The binder covers a largely hydrophobic surface of the Pseudoalteromonas type III secretion chaperone SycN, formed by two helices, a loop and the edge of a strand. It is a nanobody, and residues are numbered sequentially along each chain. All structures and outcomes here are computed, not measured.

Target sequence: MTDWLESSLDGFLAKLGLPMQPWQSSPHLSLQFDGDITCEISVLDSQLMVSFLTPIVLSSQTQVLAYLTKMNPIHFQKGQFFRYHWYQNQAIVQLNLAHEEVTEIALEQAFTALLNESQTIKAL

Starting binder: QVQLQESGGGLVQAGGSLRLSCAASGIISRFFGLAWYRQTPGKQRERIAIIYFGDSADYVDSVKGRFTISRDDAKNTMYLQMNSLIPEDTAVYYCNLKRFLSSRLEDFWGRGTQVTVSS

Folding the sequences together gives this model.
């Protein structure tokens, strides 16, 4: 088990007031925000994947889809690509970090950037 | 349960300054967000300033450059420094802690403190 990845993840969670996760046996964490926004954190074999899922009401879907098309395939933020997806009634903004790139600061920056973008999408 | 209590409100003339404090009964070093809201009669409560867990601050346009949010973890206290006050700043001001309980973000509120800015 790499101590760096788990230490960075647990340090990040501690700042949020969340308990340590048993990442080896439970490599997935879901967090619920206001406005039904959900954050999914998944530890994959070579990457950490952070996804923000924002449900979009029917009346906003055309505006949001146009926005996602404009931003896709590439949106640079702090030297990283954000990926945009649409699935059923949800807009998905996603970022992947290689395990060796994961630090508490990188997580804070990614989380804040993804949250801000999801709130922008929610307001369309 | 965290309990929050505001102080420092009152009457001040336009152009003046006030510093609001929010004392917490629990530790505030573990949070998603620490925020100040305000409410005028007949309107919904409005968030005017927030510090996120990564120490970045955000403000609504109407208070940018005049208000400064800060915190002192050793004292379990959050502050709002309000400068160049105008009558439109008259409101009840609430402190707010955003913190995860389990995996759900929850809000904790103070009781509010009145700020009145006279012309």
């Amino acid at each position: 088990m790499t101590d760096w990845l788990e230490s960075s993840l647990d340090g990040f969670l501690a700042k949020l007031g969340l308990p340590m996760q048993p990442w080896q046996s439970s490599p997935h964490l879901s967090l619920q925000f206001d406005g039904d926004i959900t954050c999914e954190i998944s530890v994959l074999d070579s990457q950490l994947m952070v996804s923000f899922l924002t449900p979009i009401v029917l009346s906003s879907q055309t505006q949001v889809l146009a926005y996602l098309t404009k931003m896709n395939p590439i949106h640079f933020q702090k030297g990283q690509f954000f990926r945009y997806h649409w699935y059923q009634n949800q807009a998905i903004v996603q970022l992947n970090l290689a395990h060796e790139e994961v630090t508490e600061i990188a997580l804070e920056q990614a989380f804040t950037a993804l949250l801000n973008e999801s709130q922008t999408i929610k307001a369309l | 349960q965290v309990q929050l209590q505001e102080s420092g409100g009152g009457l001040v003339q336009a152009g003046g300054s006030l510093r609001l404090s929010c004392a917490a009964s629990g530790i505030i070093s573990r949070f998603f967000g620490l925020a100040w809201y305000r409410q005028t009669p007949g309107k919904q409560r409005e968030r005017i300033a927030i510090i996120y867990f990564g120490d970045s601050a955000d403000y609504v346009d109407s208070v940018k450059g005049r208000f400064t949010i800060s915190r002192d973890d050793a004292k379990n206290t959050m502050y709002l420094q309000m400068n160049s006050l105008i009558p439109e700043d008259t409101a009840v001001y609430y402190c707010n802690l955003k913190r995860f309980l389990s995996s759900r973000l929850e809000d904790f509120w103070g009781r509010g403190t009145q700020v009145t800015v006279s012309s």

In the starting model, binder Phe32 (CDR1), Phe53 (CDR2) and Phe100 (CDR3) gather around target Leu16. Binder Phe31 makes a backbone hydrogen bond with target Lys15, as binder Ser103 and Leu105 do with target Gln32. Each candidate is compared with the parent sequence, the best design up to that point.

## Candidate 1

The substitutions are F53S/F100L/S102R/S103G, and the predicted outcome is essentially no change in affinity. Binder Ser53 trades hydrophobic packing for a hydrogen bond to target Glu108, and CDR3 loses its backbone bonds to target Gln32. The binder shifts and makes new contacts with the helices, which may offset those losses. The parent sequence stays.

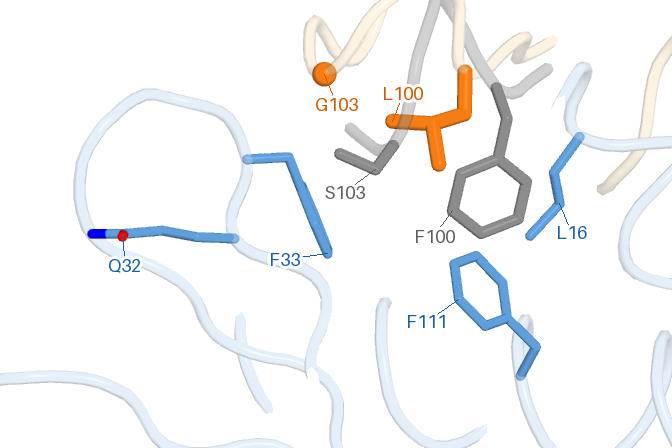
F100L and S103G near target Leu16, Gln32 and Phe33, with the old binder laid onto the new pose (old side chains gray, new ones orange, target residues blue). The close-ups each come from a single predicted structure, whose polar contacts are dashed; only those that persist from model to model count as bonds in the text.

## Candidate 2

In the predictions, R30G/G54F appears to boost binding. Binder Arg30 rests against target Gly17, whereas Gly30 only grazes that region. Binder Phe54 adds packing against target Thr112, while its neighbour Phe53 loses contact with target Glu108. Either substitution could be responsible, and both are carried forward.

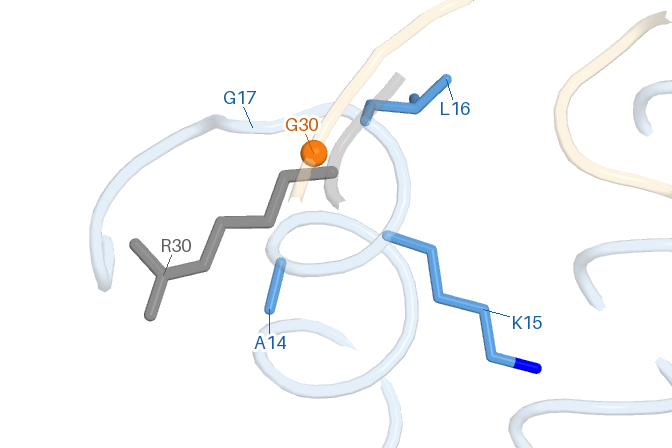
R30G beside target Ala14, Lys15, Leu16 and Gly17.

## Candidate 3

With S103Y in place, the binder is predicted to match the parent sequence. The tyrosine keeps the backbone bond to target Gln32 and adds packing against target Leu18, Pro19, Leu29 and Leu31. The contacts do not explain why covering this hydrophobic patch brings no gain. The substitution is not adopted here.

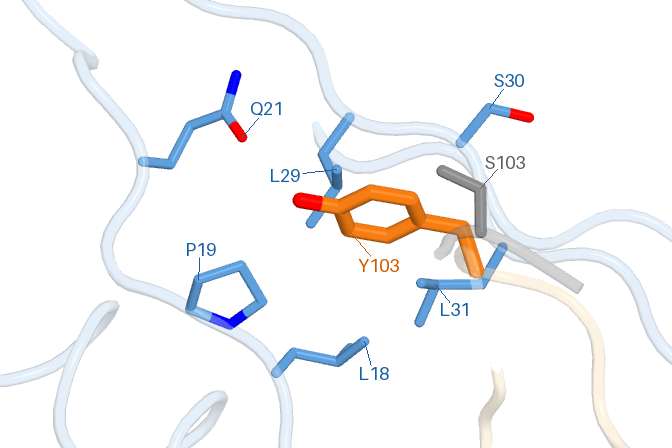
S103Y with target Leu18, Pro19, Leu29 and Leu31.

## Candidate 4

For F31Y/Y52L/S102R/S103L, the predicted outcome is a loss of affinity. Binder Leu52 reaches target Thr112 and Leu115, and binder Leu103 covers target Leu18, Leu29 and Leu31. However, binder residue 31 loses its backbone bond to target Lys15, and binder Phe54 leaves target Thr112. These losses may outweigh the added packing, and the parent sequence stands.

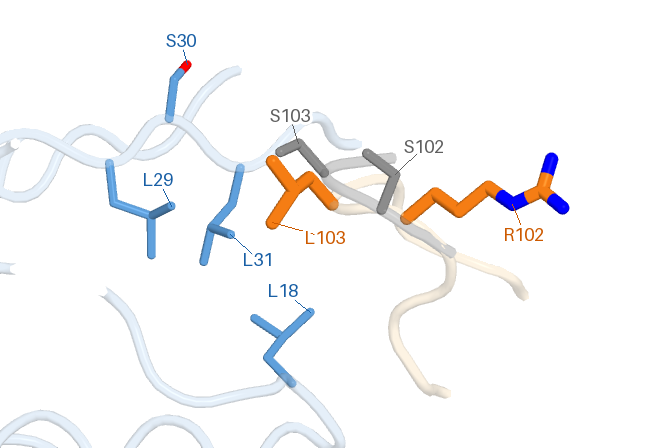
S103L and S102R near target Leu18, Leu29 and Leu31.

## Candidate 5

As modelled, F53Y/F54G/A57I/S103A appears to compromise binding severely. In the parent sequence, binder Phe53 and Phe54 cover target Phe12, Leu16, Phe111 and Thr112. Adding a hydroxyl to one ring and deleting the other may disrupt that cover, but the candidate cannot be placed reliably, so its contacts are unknown. It is dropped.

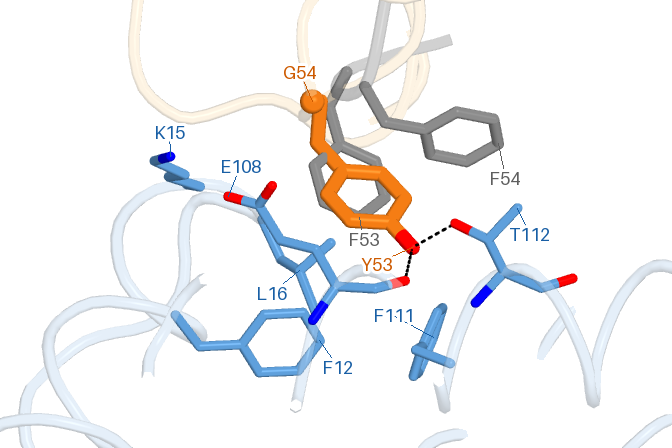
F53Y and F54G with target Phe12, Leu16, Phe111 and Thr112.

## Candidate 6

With F32L/D58Q/S102N/S103Y in place, the binder is predicted to outbind the parent sequence. Binder Leu32 keeps target Leu16 and Phe111 but gives up target Phe33 and Leu115. Binder Gln58 hydrogen-bonds to target Asn116, where aspartate has no stable partner. Binder Tyr103 again covers the leucine-rich patch, and binder Arg104 settles against target Gln32.

Since S103Y alone is neutral, the gain probably needs at least one of the other substitutions. All four are carried forward.

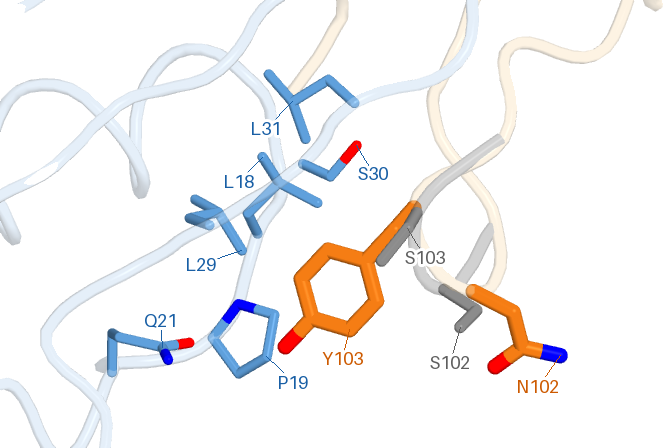
S103Y and S102N near target Leu18, Pro19, Leu29 and Leu31.

## Candidate 7

The substitution is G30R, and the predicted outcome is a loss of affinity. Restoring arginine restores packing against target Gly17, so lost contact is no explanation. Glycine may let CDR1 fit more easily around the end of the target helix. This isolated reversal suggests that R30G contributes to the gain in candidate 2, and binder Gly30 stays.

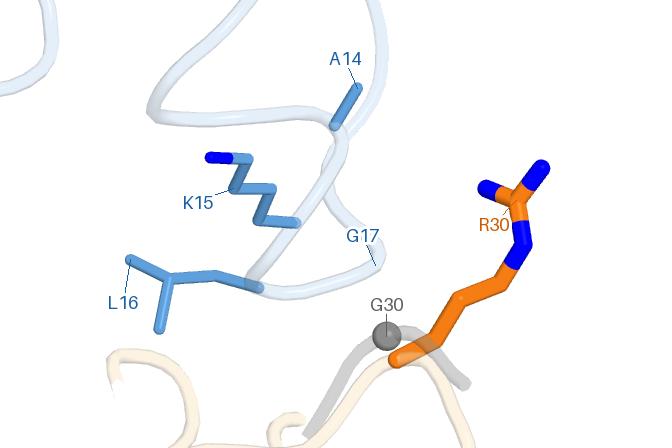
G30R beside target Ala14, Lys15, Leu16 and Gly17.

## Candidate 8

By computation, R104N/L105T appears to weaken binding greatly. Binder Asn104 loses most of the arginine's contact with target Gln32, and binder Tyr103 comes off target Pro19. Binder Thr105 keeps the backbone bond and still meets target Phe33, though a small polar side chain may suit that ring less well than leucine.

A new salt bridge from binder Arg47 to target Asp34 and a hydrogen bond from binder Tyr103 to target Gln21 apparently do not compensate. Neither substitution is kept.

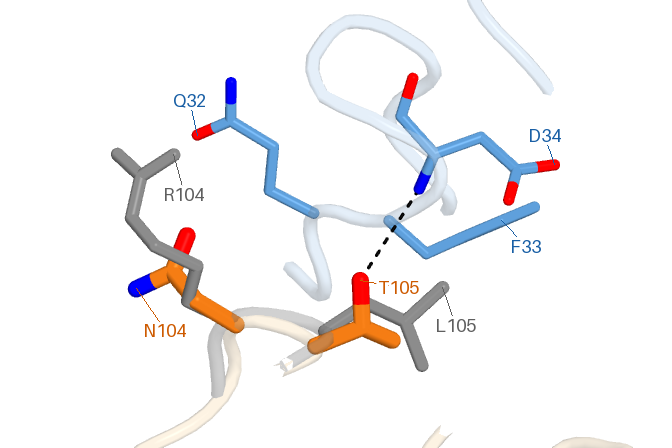
L105T and R104N along target Gln32, Phe33 and Asp34.

## Candidate 9

With G30Q/Y52I/F53R/F54Y in place, the binder is predicted to fall far short of the parent sequence. The modelled complex is too uncertain to supply contacts. Plausible causes include losing binder Gly30 and putting a charge where binder Phe53 meets target Phe12 and Leu16. The parent sequence is retained.

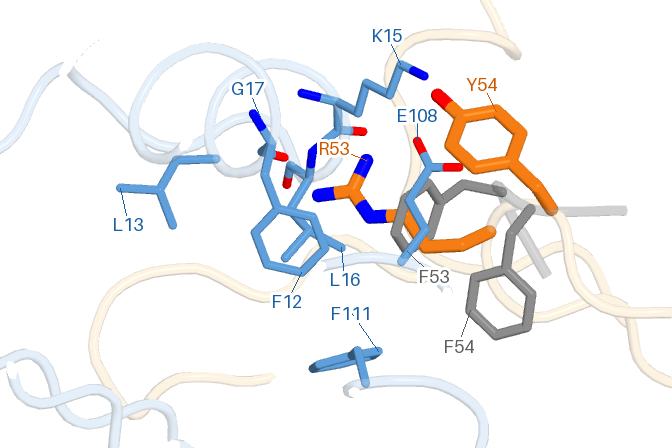
F53R and F54Y, laid onto the parent's pose, near target Phe12, Lys15, Leu16 and Phe111.

## Candidate 10

For F53I/K98Y, the predicted outcome is a large loss of affinity. In the parent sequence, binder Phe53 lies against both target helices, while binder Lys98 in CDR3 has no consistent target contact. No dependable binding mode emerges, so contacts cannot assign the loss to either substitution. Both are discarded.

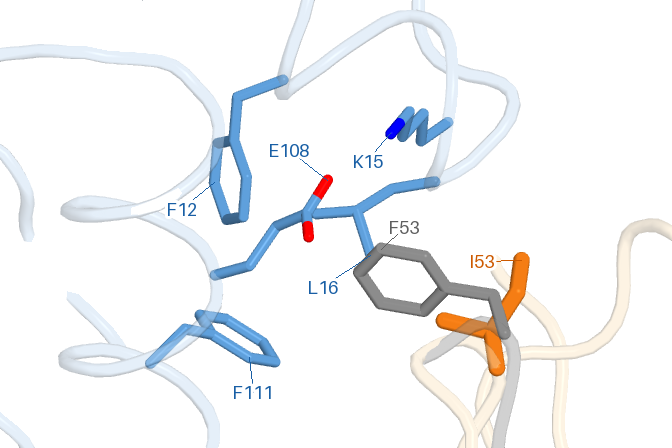
F53I with target Phe12, Lys15, Leu16 and Glu108.

## Candidate 11

In the predictions, A57I appears to be neutral. Neither alanine nor isoleucine at this CDR2 position engages the target consistently, so the added hydrophobic bulk presumably has nothing to cover. Binder Ala57 stays.

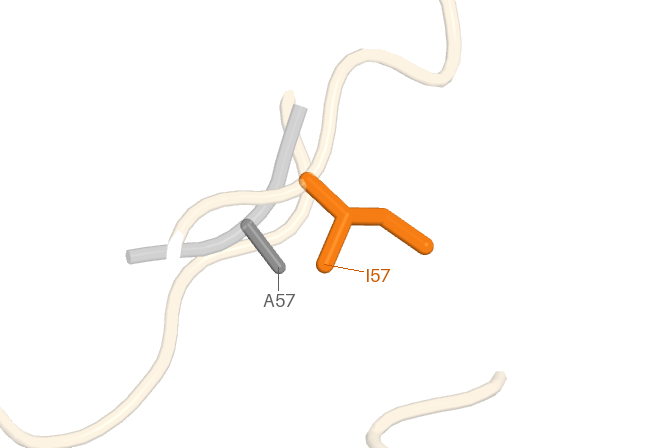
A57I, with no target residue close enough to be drawn.

## Candidate 12

With F53Y/Y103S in place, the binder is predicted to underperform the parent sequence. Binder Tyr53 keeps the phenylalanine's partners. Binder Ser103 retains the backbone bond but uncovers target Leu18, Pro19, Leu29 and Leu31, and binder Leu32 loses target Phe111. Reduced hydrophobic cover is a likely cause, although the new hydroxyl at binder position 53 may also matter. The pair is set aside.

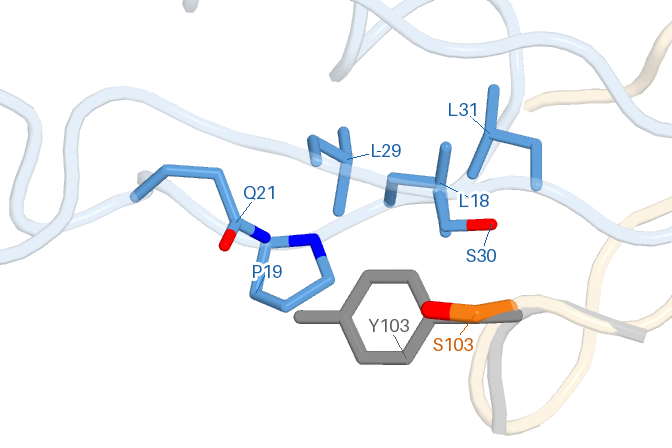
Y103S near target Leu18, Pro19, Leu29 and Leu31.

## Candidate 13

The substitutions are L32V/Y52M/F53S/D107E, and the predicted outcome is a large loss of affinity. The first three shrink or reshape side chains that together cover target Phe12, Leu16, Phe111 and Leu115, while the last preserves a negative charge that sits near target Asp34 in the parent. Thinner packing may be the cause, but there is no trustworthy model of the complex to check. None is kept.

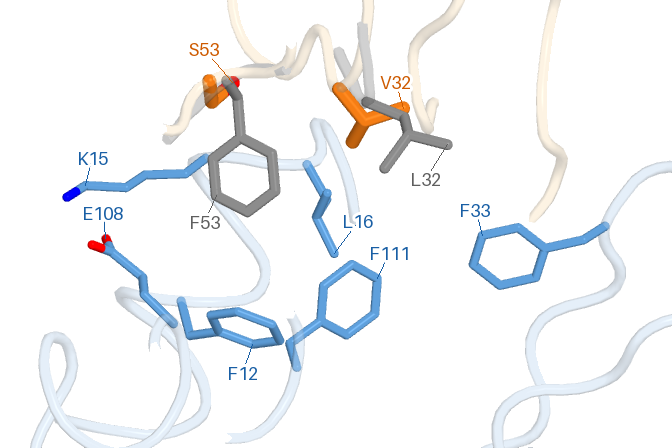
F53S and L32V, laid onto the parent's pose, near target Phe12, Leu16, Phe33 and Phe111.

## Candidate 14

As modelled, G30K/Y103H appears to compromise binding sharply. Binder Lys30 leans on target Gly17, as the disfavored arginine does. Binder His103, smaller and more polar than tyrosine, holds target Leu29 and Leu31 but loses target Leu18 and Pro19. Both changes could contribute, and the parent sequence stands.

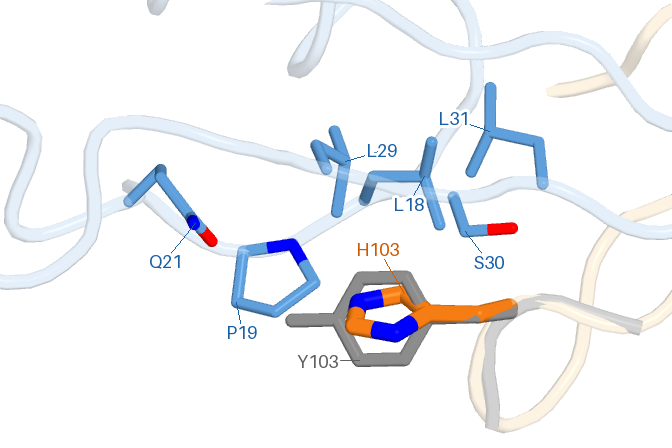
Y103H with target Leu18, Pro19, Leu29 and Leu31.

## Candidate 15

With F53V in place, the binder is predicted to outbind the parent sequence. Of the phenylalanine's partners, valine keeps only target Lys15. Binder Phe54 meanwhile leaves target Thr112 and takes up target Phe12, Lys15 and Leu16. The smaller side chain seems to make room for the neighbouring ring, so the hydrophobic site stays covered, perhaps with a better fit. F53V is carried forward.

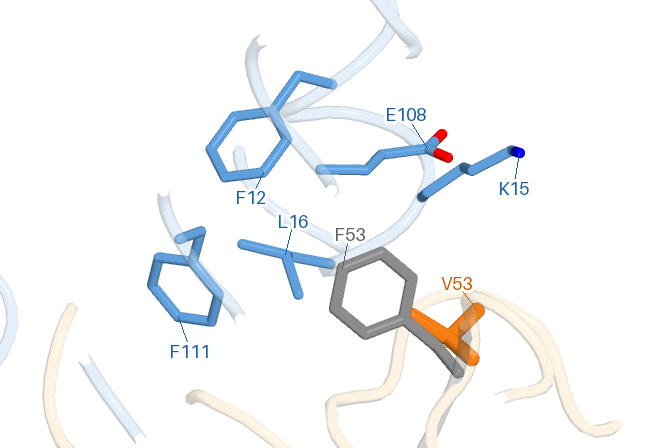
F53V with target Phe12, Lys15, Leu16, Glu108 and Phe111.

## Candidate 16

For L32N, the predicted outcome is a large loss of affinity. Asparagine replaces packing against target Leu16 and Phe111 with a hydrogen bond to the Leu16 backbone. Target Lys15 also loses its backbone bond with binder Phe31 and its contact with binder Val53. A polar amide seems poorly suited to this nonpolar site, even with a new salt bridge from binder Lys98 to target Asp34. Binder Leu32 stays.

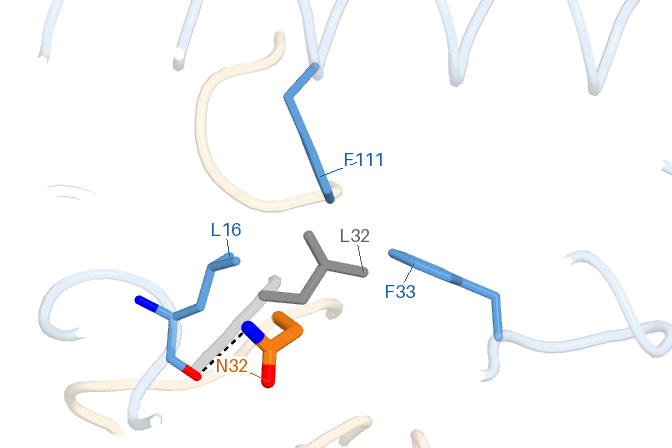
L32N beside target Leu16, Phe33 and Phe111.

## The resulting design

Candidate 15 is the best overall and is predicted to bind far better than the starting binder. It carries R30G/F32L/F53V/G54F/D58Q/S102N/S103Y.

Final binder: QVQLQESGGGLVQAGGSLRLSCAASGIISGFLGLAWYRQTPGKQRERIAIIYVFDSAQYVDSVKGRFTISRDDAKNTMYLQMNSLIPEDTAVYYCNLKRFLNYRLEDFWGRGTQVTVSS

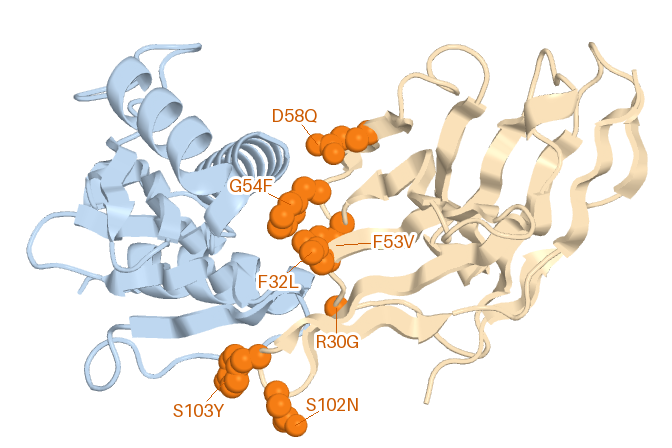
The whole final complex, with the target pale blue, the binder pale orange and the side chains that differ from the start as orange spheres.

## What this target wants

The predictions favor well-fitted hydrophobic cover around target Leu16, supplied by binder Leu32, Phe54 and Phe100, with binder Tyr52 on target Leu115. Larger is not always better: beside binder Phe54, valine at 53 is preferred to a second phenylalanine, and at binder position 30 glycine is preferred to arginine.

Along the strand, the favored design keeps backbone bonds from binder positions 103 and 105 to target Gln32, with binder Arg104 against that glutamine and binder Leu105 on target Phe33. It also places binder Tyr103 over the leucine-rich patch and binder Gln58 at target Asn116, though these two show a benefit only as part of a group.

The predictions argue against a polar amide at binder position 32, a long basic side chain at 30, and replacing binder Arg104 and Leu105 together with small polar residues. Several candidates that alter binder position 53 along with other sites lose a reliable pose, so CDR2 is best explored one substitution at a time. A new salt bridge to target Asp34 should not be expected to repay lost packing.